Side-chain changes in a minibinder against MobC

The target was the plasmid mobilization relaxosome protein MobC from Pseudonocardiaceae.

Target sequence: MTTTRRRERLDGERRTERTGPIDWAPSELAVIEAAADARGQASTTFIAKAALAVASGRYRVTADAEGHGFNAEQVALLRQAVEQQMHLRRLLANATGSLNQLAAGANSGNPPTAAALDAARQYLLNQIAENDRVTALLLDLVDPE

Starting binder sequence: DILEEIAEYVRKNDNDDEVIEYLEEALEEEDDDFNKEYIKLLIKLHKFRRGAKKIKKIIEKLQ

Structure prediction before any mutation:
């Protein structure tokens, strides 16, 4: 079993405080229970996580009565993008290590051309900047401030 | 020089999959340790470029 073990906040703080009961319309509760069930969560856990996500700015909730947050398909796309971004961060870290090895190899008597090393460094710097831009775009979608 | 030949091919070809395949084949045939590491670095950077394009397409779908 690999599920959550404790009711903790994002910062690892234990949940020791209670808010009072919340009344729902039957149709509201049905939607909430279905969403919690789809995620394998108790309804109270789902509610707490959703409220914290909104309060912390993780999801945008419009003031419009229609509530134009992300639908399930859009959330799946966002998840894919975040997972890909994490993969790309690891790829850039690996590339940085490779550049460092190239520089070290130049000192061991097998010198590269200065132009080849400079080109690789500039390309890596450009990709790091692009990674920052993509990260900012993703964060703006999730937590627009 | 082999690194110049590689750079020329990569500059002329905008298709990330073709560039990565070319680089992987060049890596397989290369014997020089420095050239191998340089080719490996280019593969990583072009894989990054390919992945970044995928993320941008996803962002476009969300807008």
């Amino acid at each position: 079993m690999t599920t959550t073990r404790r009711r903790e906040r994002l910062d690892g703080e234990r949940r020791t405080e209670r808010t009072g009961p919340i009344d729902w319309a039957p149709s509201e509760l049905a939607v909430i229970e279905a969403a919690a069930d789809a995620r394998g969560q108790a309804s109270t856990t789902f509610i707490a996580k959703a409220a914290l996500a909104v309060a912390s700015g993780r999801y945008r909730v419009t003031a419009d009565a229609e509530g134009h947050g992300f639908n399930a398909e859009q959330v799946a796309l966002l998840r894919q993008a975040v997972e890909q971004q994490m993969h790309l961060r690891r790829l850039l870290a690996n590339a940085t290590g490779s550049l460092n090895q190239l520089a070290a190899g130049a000192n061991s008597g097998n010198p590269p051309t200065a132009a080849a090393l400079d080109a690789a460094r500039q390309y890596l710097l450009n990709q790091i900047a692009e990674n920052d831009r993509v990260t900012a775009l993703l964060l703006d979608l999730v937590d627009p401030e | 020089d082999i690194l110049e030949e590689i750079a020329e091919y990569v500059r002329k070809n905008d298709n990330d999959d073709e560039v990565i395949e070319y680089l992987e084949e060049a890596l397989e045939e290369e014997d020089d340790d420095f050239n191998k590491e340089y080719i490996k670095l280019l593969i990583k950077l072009h894989k990054f470029r390919r992945g970044a394009k995928k993320i941008k397409k996803i962002i476009e779908k969300l807008q």

All structures and binding changes described here were predicted by computation, and none was measured.

(1) Changing Gly51 to Leu, in the binder's third helix, reduced predicted binding relative to the starting design, the first incumbent. The change put a branched hydrophobic side chain where there had been none. Neither design could be placed reliably on MobC, so no contact could be blamed.

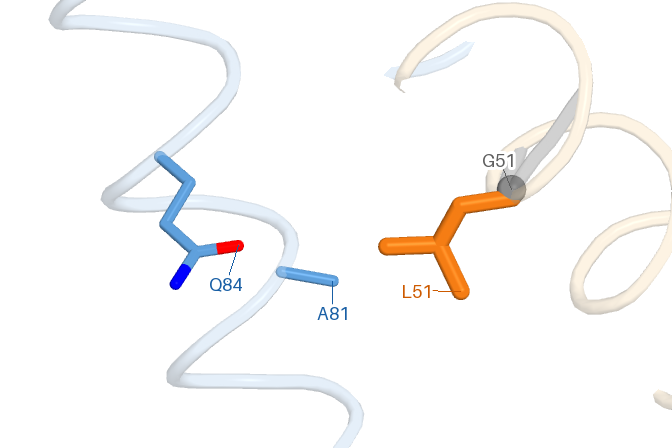
Binder Gly51 to Leu near target Ala81 and Gln84, with the old binder overlaid on the new pose (old side chain gray, new one orange, target residues blue). Here and below, any dashes link polar atoms that lie close in one sampled model; a bond that most other predictions lack is treated as absent in the text.

(2) The combination of Asp33 to Glu, Leu42 to Gln and His46 to Ala was disfavored by the calculation. Along the third helix, it lengthened an acidic side chain, made a hydrophobic one polar and removed an imidazole ring. The binding geometry stayed uncertain, and the three effects could not be separated.

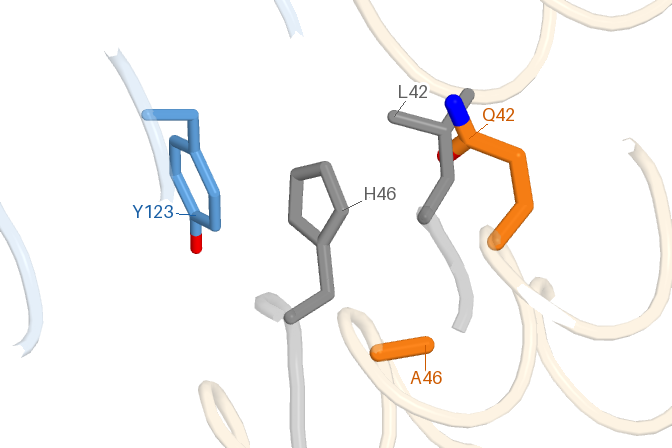
Binder His46 to Ala and Leu42 to Gln, with target Tyr123.

(3) With Arg49 changed to Leu, predicted affinity fell. This third-helix position lost its positive charge and its side-chain hydrogen-bond donors, but without a dependable model of the complex it was unclear whether either loss mattered.

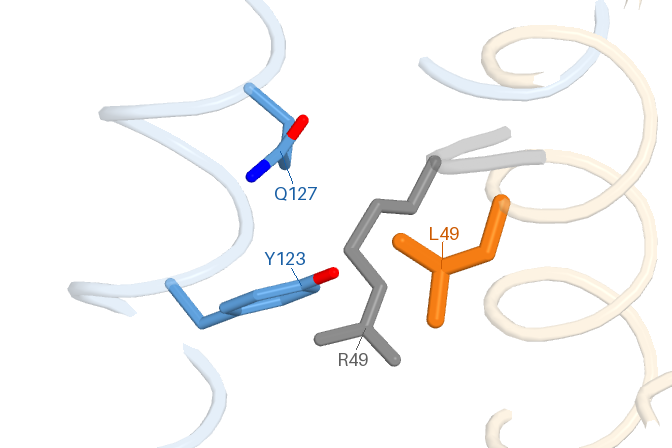
Binder Arg49 to Leu, with target Tyr123 and Gln127.

(4) A variant carrying Glu37 to Phe, Leu41 to Ala and Lys61 to Ala was a poorer predicted binder. The third helix lost two charges and a leucine while gaining an aromatic ring. No trustworthy interface emerged to explain the result.

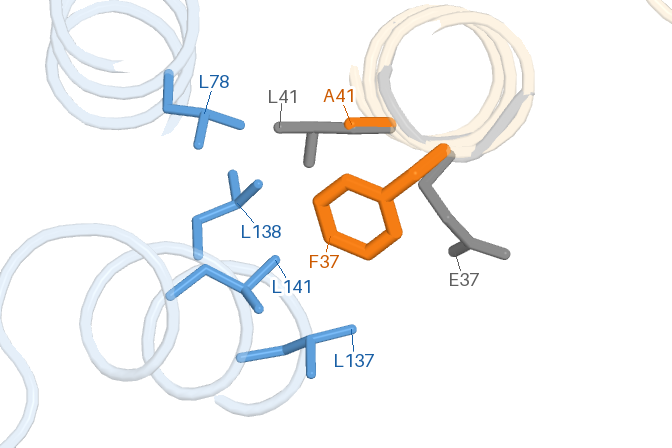
Binder Leu41 to Ala and Glu37 to Phe, with target Leu78, Leu137, Leu138 and Leu141 and the old binder overlaid on the new pose.

(5) Together, Tyr38 to Arg, Arg49 to Ile and Leu62 to Trp were expected to hurt binding. They moved a positive charge toward the beginning of the third helix and added bulk near its end. How this variant met the target was unresolved.

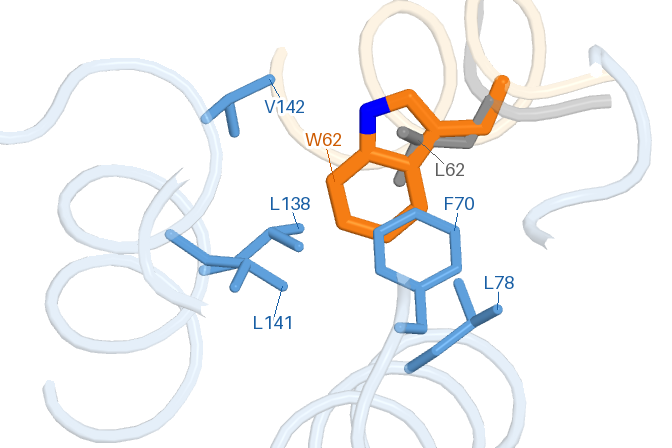
Binder Leu62 to Trp, with target Phe70, Leu78, Leu138, Leu141 and Val142 and the old binder overlaid on the new pose.

(6) Combining Leu45 to Trp, Phe48 to Tyr and Arg49 to Ile lowered predicted affinity. Two side chains in the middle of the third helix grew larger, and a neighboring charge disappeared. The modelled complex was too uncertain to implicate any one change.

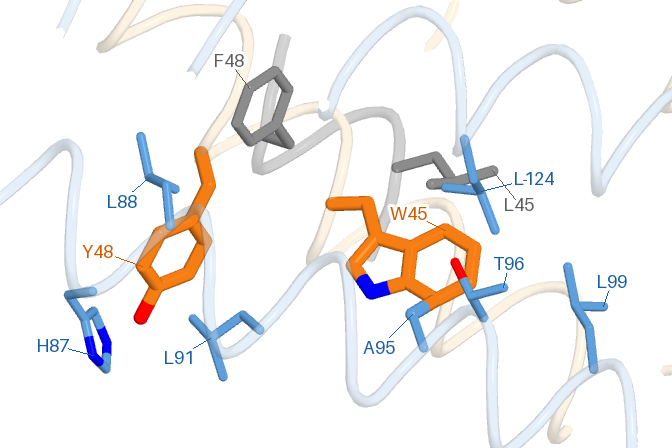
Binder Leu45 to Trp and Phe48 to Tyr, with target residues including Leu88, Leu91, Leu99 and Leu124.

(7) Leu41 to Met, Lys44 to His and Ile58 to Tyr, all in the third helix, were disfavored as a set by the calculation. Methionine is more flexible than leucine, histidine shorter than lysine and mostly neutral, and tyrosine bulkier than isoleucine. No reliable contacts showed which difference counted.

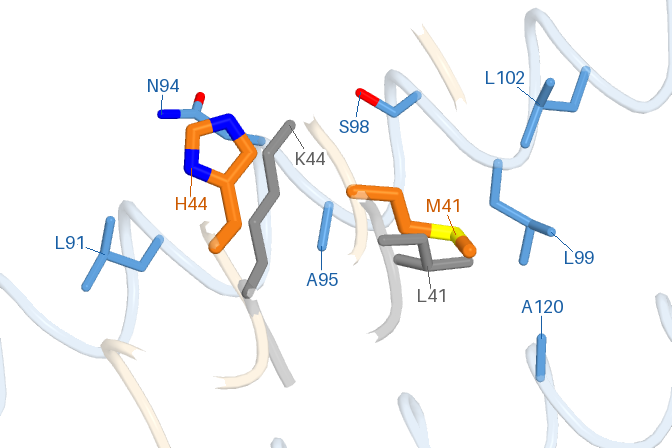
Binder Leu41 to Met and Lys44 to His, with target residues including Asn94, Ala95, Ser98, Leu99 and Leu102.

(8) On its own, Leu45 to Tyr reduced predicted binding. As in variant 6, an aromatic ring had replaced this mid-helix leucine. The position may prefer a smaller aliphatic side chain, although the binder's placement was too doubtful to confirm that reading.

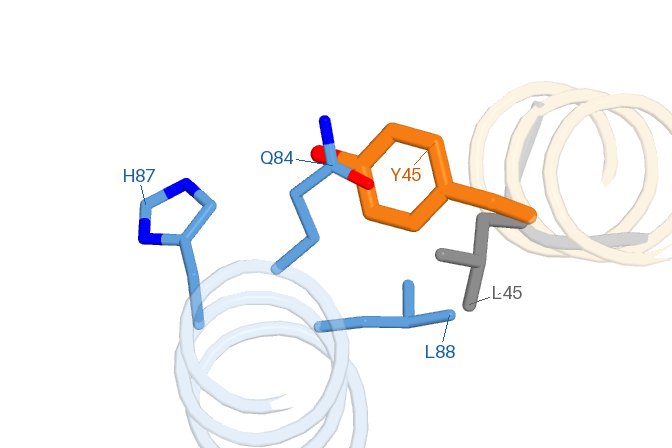
Binder Leu45 to Tyr, with target Gln84, His87 and Leu88 and the old binder overlaid on the new pose.

(9) Ile58 to Leu, late in the third helix, gave a poorer predicted binder. The change preserved size and hydrophobicity and only moved the branch point. Shape may therefore have mattered, but no credible contacts were available to show how.

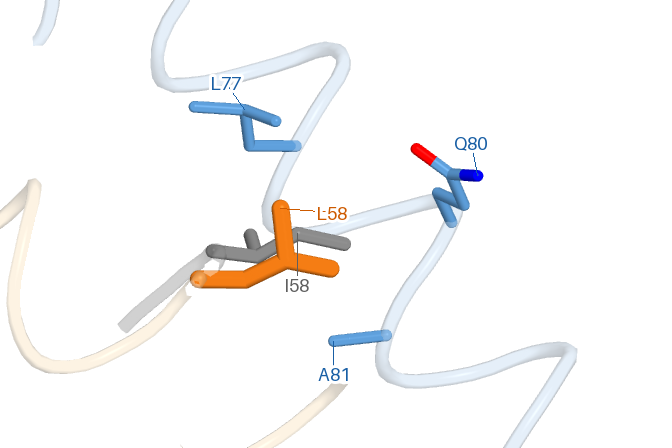
Binder Ile58 to Leu, with target Leu77, Gln80 and Ala81.

(10) When Glu37 was changed to Arg, predicted affinity fell. This charge reversal early in the third helix left the binding mode undefined, and the loss went unexplained.

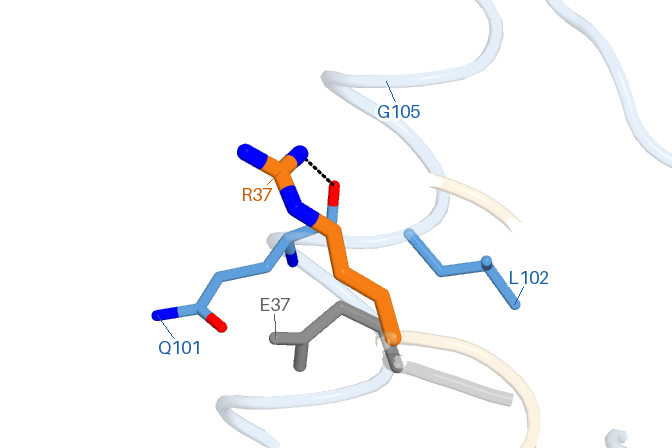
Binder Glu37 to Arg, with target Gln101, Leu102 and Gly105.

(11) Asp32 to Ser left predicted binding essentially unchanged. A small neutral residue replaced an acidic one in the loop before the third helix, without settling the binder on the target. The starting design remained the incumbent.

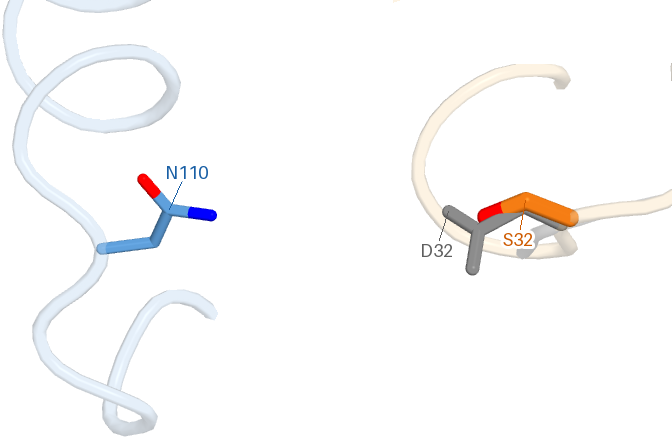
Binder Asp32 to Ser, with target Asn110.

(12) Arg49 to Phe was expected to hurt binding, and the complex again lacked a reliable arrangement. Leucine and phenylalanine had now each fared poorly here alone, as had isoleucine in combinations. This suggested that the position preferred a polar or charged side chain to a hydrophobic one.

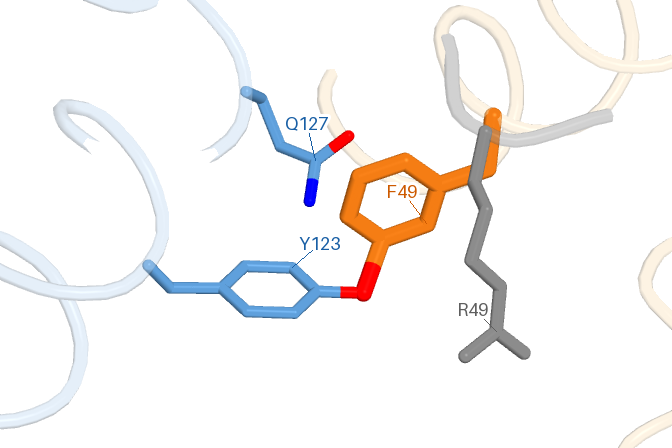
Binder Arg49 to Phe, with target Tyr123 and Gln127.

(13) With the single change of Phe48 to Leu, predicted affinity rose sharply, and the variant became the incumbent. For the first time the binder had a well-defined position on MobC. Its Leu48, in the middle of the third helix, rested against target Leu88, Leu91, Leu92 and Gln127. Leucine plausibly fitted this largely aliphatic patch where the larger, rigid phenyl ring could not, although no reliable Phe48 contacts existed for comparison.

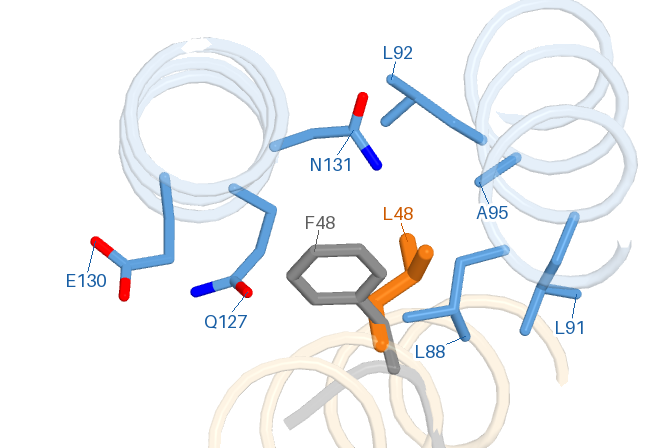
Binder Phe48 to Leu, with target residues including Leu88, Leu91, Leu92, Gln127 and Asn131.

(14) Asp1 to Asn, His46 to Ala and Leu48 to Asn together improved predicted binding over the new incumbent, and all three were carried forward. At the binder's amino terminus, Asp1 had made no persistent contact, whereas Asn1 lay against target Pro112 and hydrogen-bonded to its backbone. Binder His46 had packed against target Tyr123 and hydrogen-bonded to it, while Ala46 only grazed Tyr123 and Gln127. Binder Asn48 retained packing with target Leu92 and Gln127, gave up that with Leu88 and Leu91, and formed a hydrogen bond to the Leu88 backbone. Elsewhere, binder Val10 came into contact with target Tyr123. Binder Leu45 settled against target Gln127, and its backbone replaced that of Arg49 as a hydrogen-bond partner for the glutamine. The new contacts may have outweighed those lost, but the gain could not be assigned to any single change.

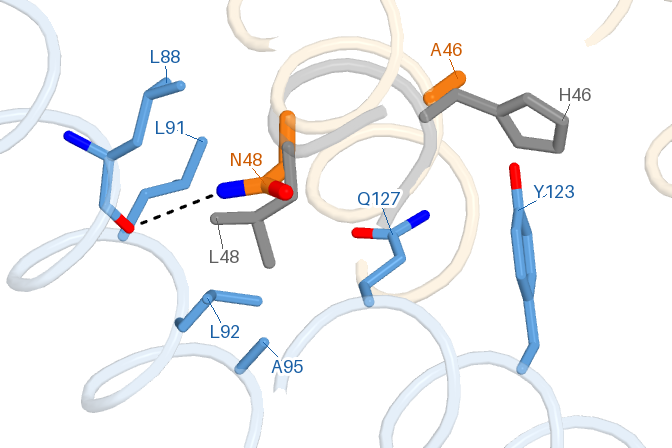
Binder Leu48 to Asn and His46 to Ala, with target Leu88, Leu91, Leu92, Ala95, Tyr123 and Gln127.

(15) Tyr38 to His, Asn48 to Ser and Ile55 to Gln produced a far poorer predicted binder, and the incumbent was kept. In the incumbent, Tyr38 lay against target Leu102, Ala116 and Ala120 and hydrogen-bonded to the Ala116 backbone. Binder Asn48 engaged target Leu88, Leu92 and Gln127, and binder Ile55 sat among target Gln84, Gln85, Leu88 and Val134. The variant could no longer be positioned with confidence. Shortening two side chains and making the third polar probably weakened well-separated anchors along the third helix, although their individual shares were unknown.

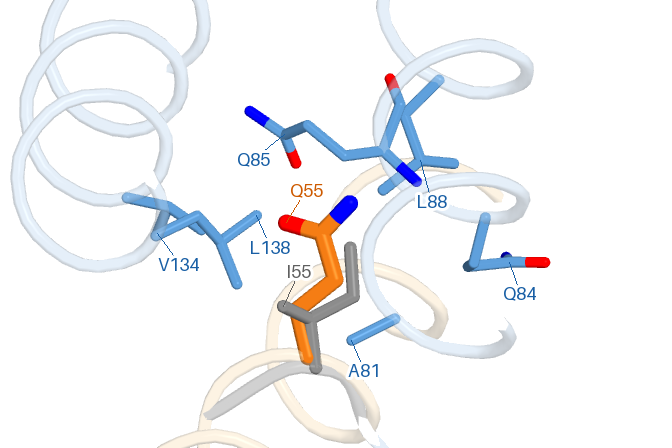
Binder Ile55 to Gln, overlaid on the earlier design's pose, with target Ala81, Gln84, Gln85, Leu88, Val134 and Leu138.

(16) Asn48 to His was favored by the calculation and gave a new incumbent. The asparagine's hydrogen bond to the target Leu88 backbone was lost. In exchange, His48 packed against target Leu88, Leu92, Gln127 and Asn131 and hydrogen-bonded to the latter two. The backbone hydrogen bond to target Gln127 returned from binder Leu45 to Arg49, which also packed against that residue, while binder Ile55 lost contact with target Leu88. Because this change was made alone, the gain belonged to histidine. Its compact ring probably suited the mixed site by offering a flat surface to the leucines and polar nitrogens to the amides.

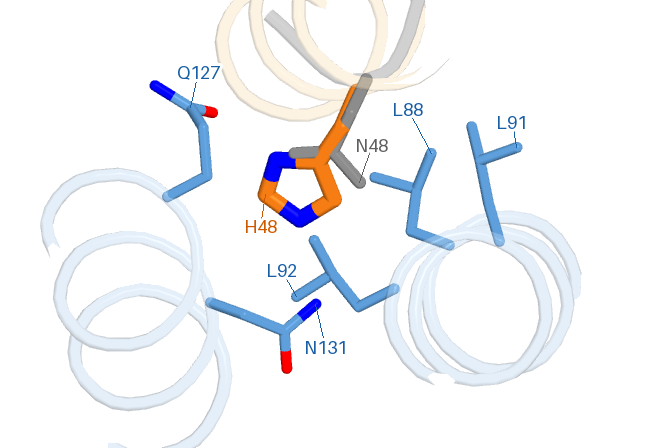
Binder Asn48 to His, with target Leu88, Leu91, Leu92, Gln127 and Asn131.

Variant 16 was the best design overall and a far better predicted binder than the start, with a confidently modelled interface. Its net changes were Asp1 to Asn, His46 to Ala and Phe48 to His.

Final binder sequence: NILEEIAEYVRKNDNDDEVIEYLEEALEEEDDDFNKEYIKLLIKLAKHRRGAKKIKKIIEKLQ

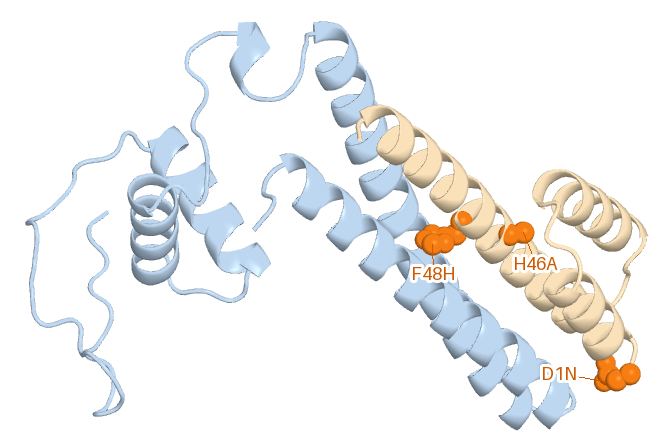
The whole final complex, with the target pale blue, the binder pale orange and the side chains that differ from the start as orange spheres.

Overall, the predictions favored a binder that laid its third helix along the helices of MobC, with support from first-helix Glu4 and Val10. Position 48 had the clearest influence. Leucine was much better there than phenylalanine, and histidine was better than asparagine, pointing to a medium-sized side chain that can pack against target Leu88 and Leu92 and, ideally, hydrogen-bond to Gln127 and Asn131.

On either side, the modelled interface relied mainly on hydrophobic side chains, though most were not tested singly. Aromatic Phe34 and Tyr38 and aliphatic Leu41, Leu42 and Leu45 of the binder covered the region around target Leu99, Leu102, Ala120, Tyr123 and Leu124. Branched Ile55, Ile58, Ile59 and Leu62 of the binder met a patch including target Leu77, Leu78, Val134, Leu137, Leu138 and Leu141. Binder lysines added polar contacts, with Lys44 hydrogen-bonding to target Asn94 and Ser98, and Lys56 forming a salt bridge with target Glu130 despite the nearby positive charge of Arg133.

In the starting binder, whose placement was uncertain, the predictions argued against hydrophobic replacements for Arg49, tyrosine at 45, leucine at 51 or 58, and arginine at 37. Once the interface was defined, they strongly disfavored shrinking the side chains at 38 and 48 while also making position 55 polar.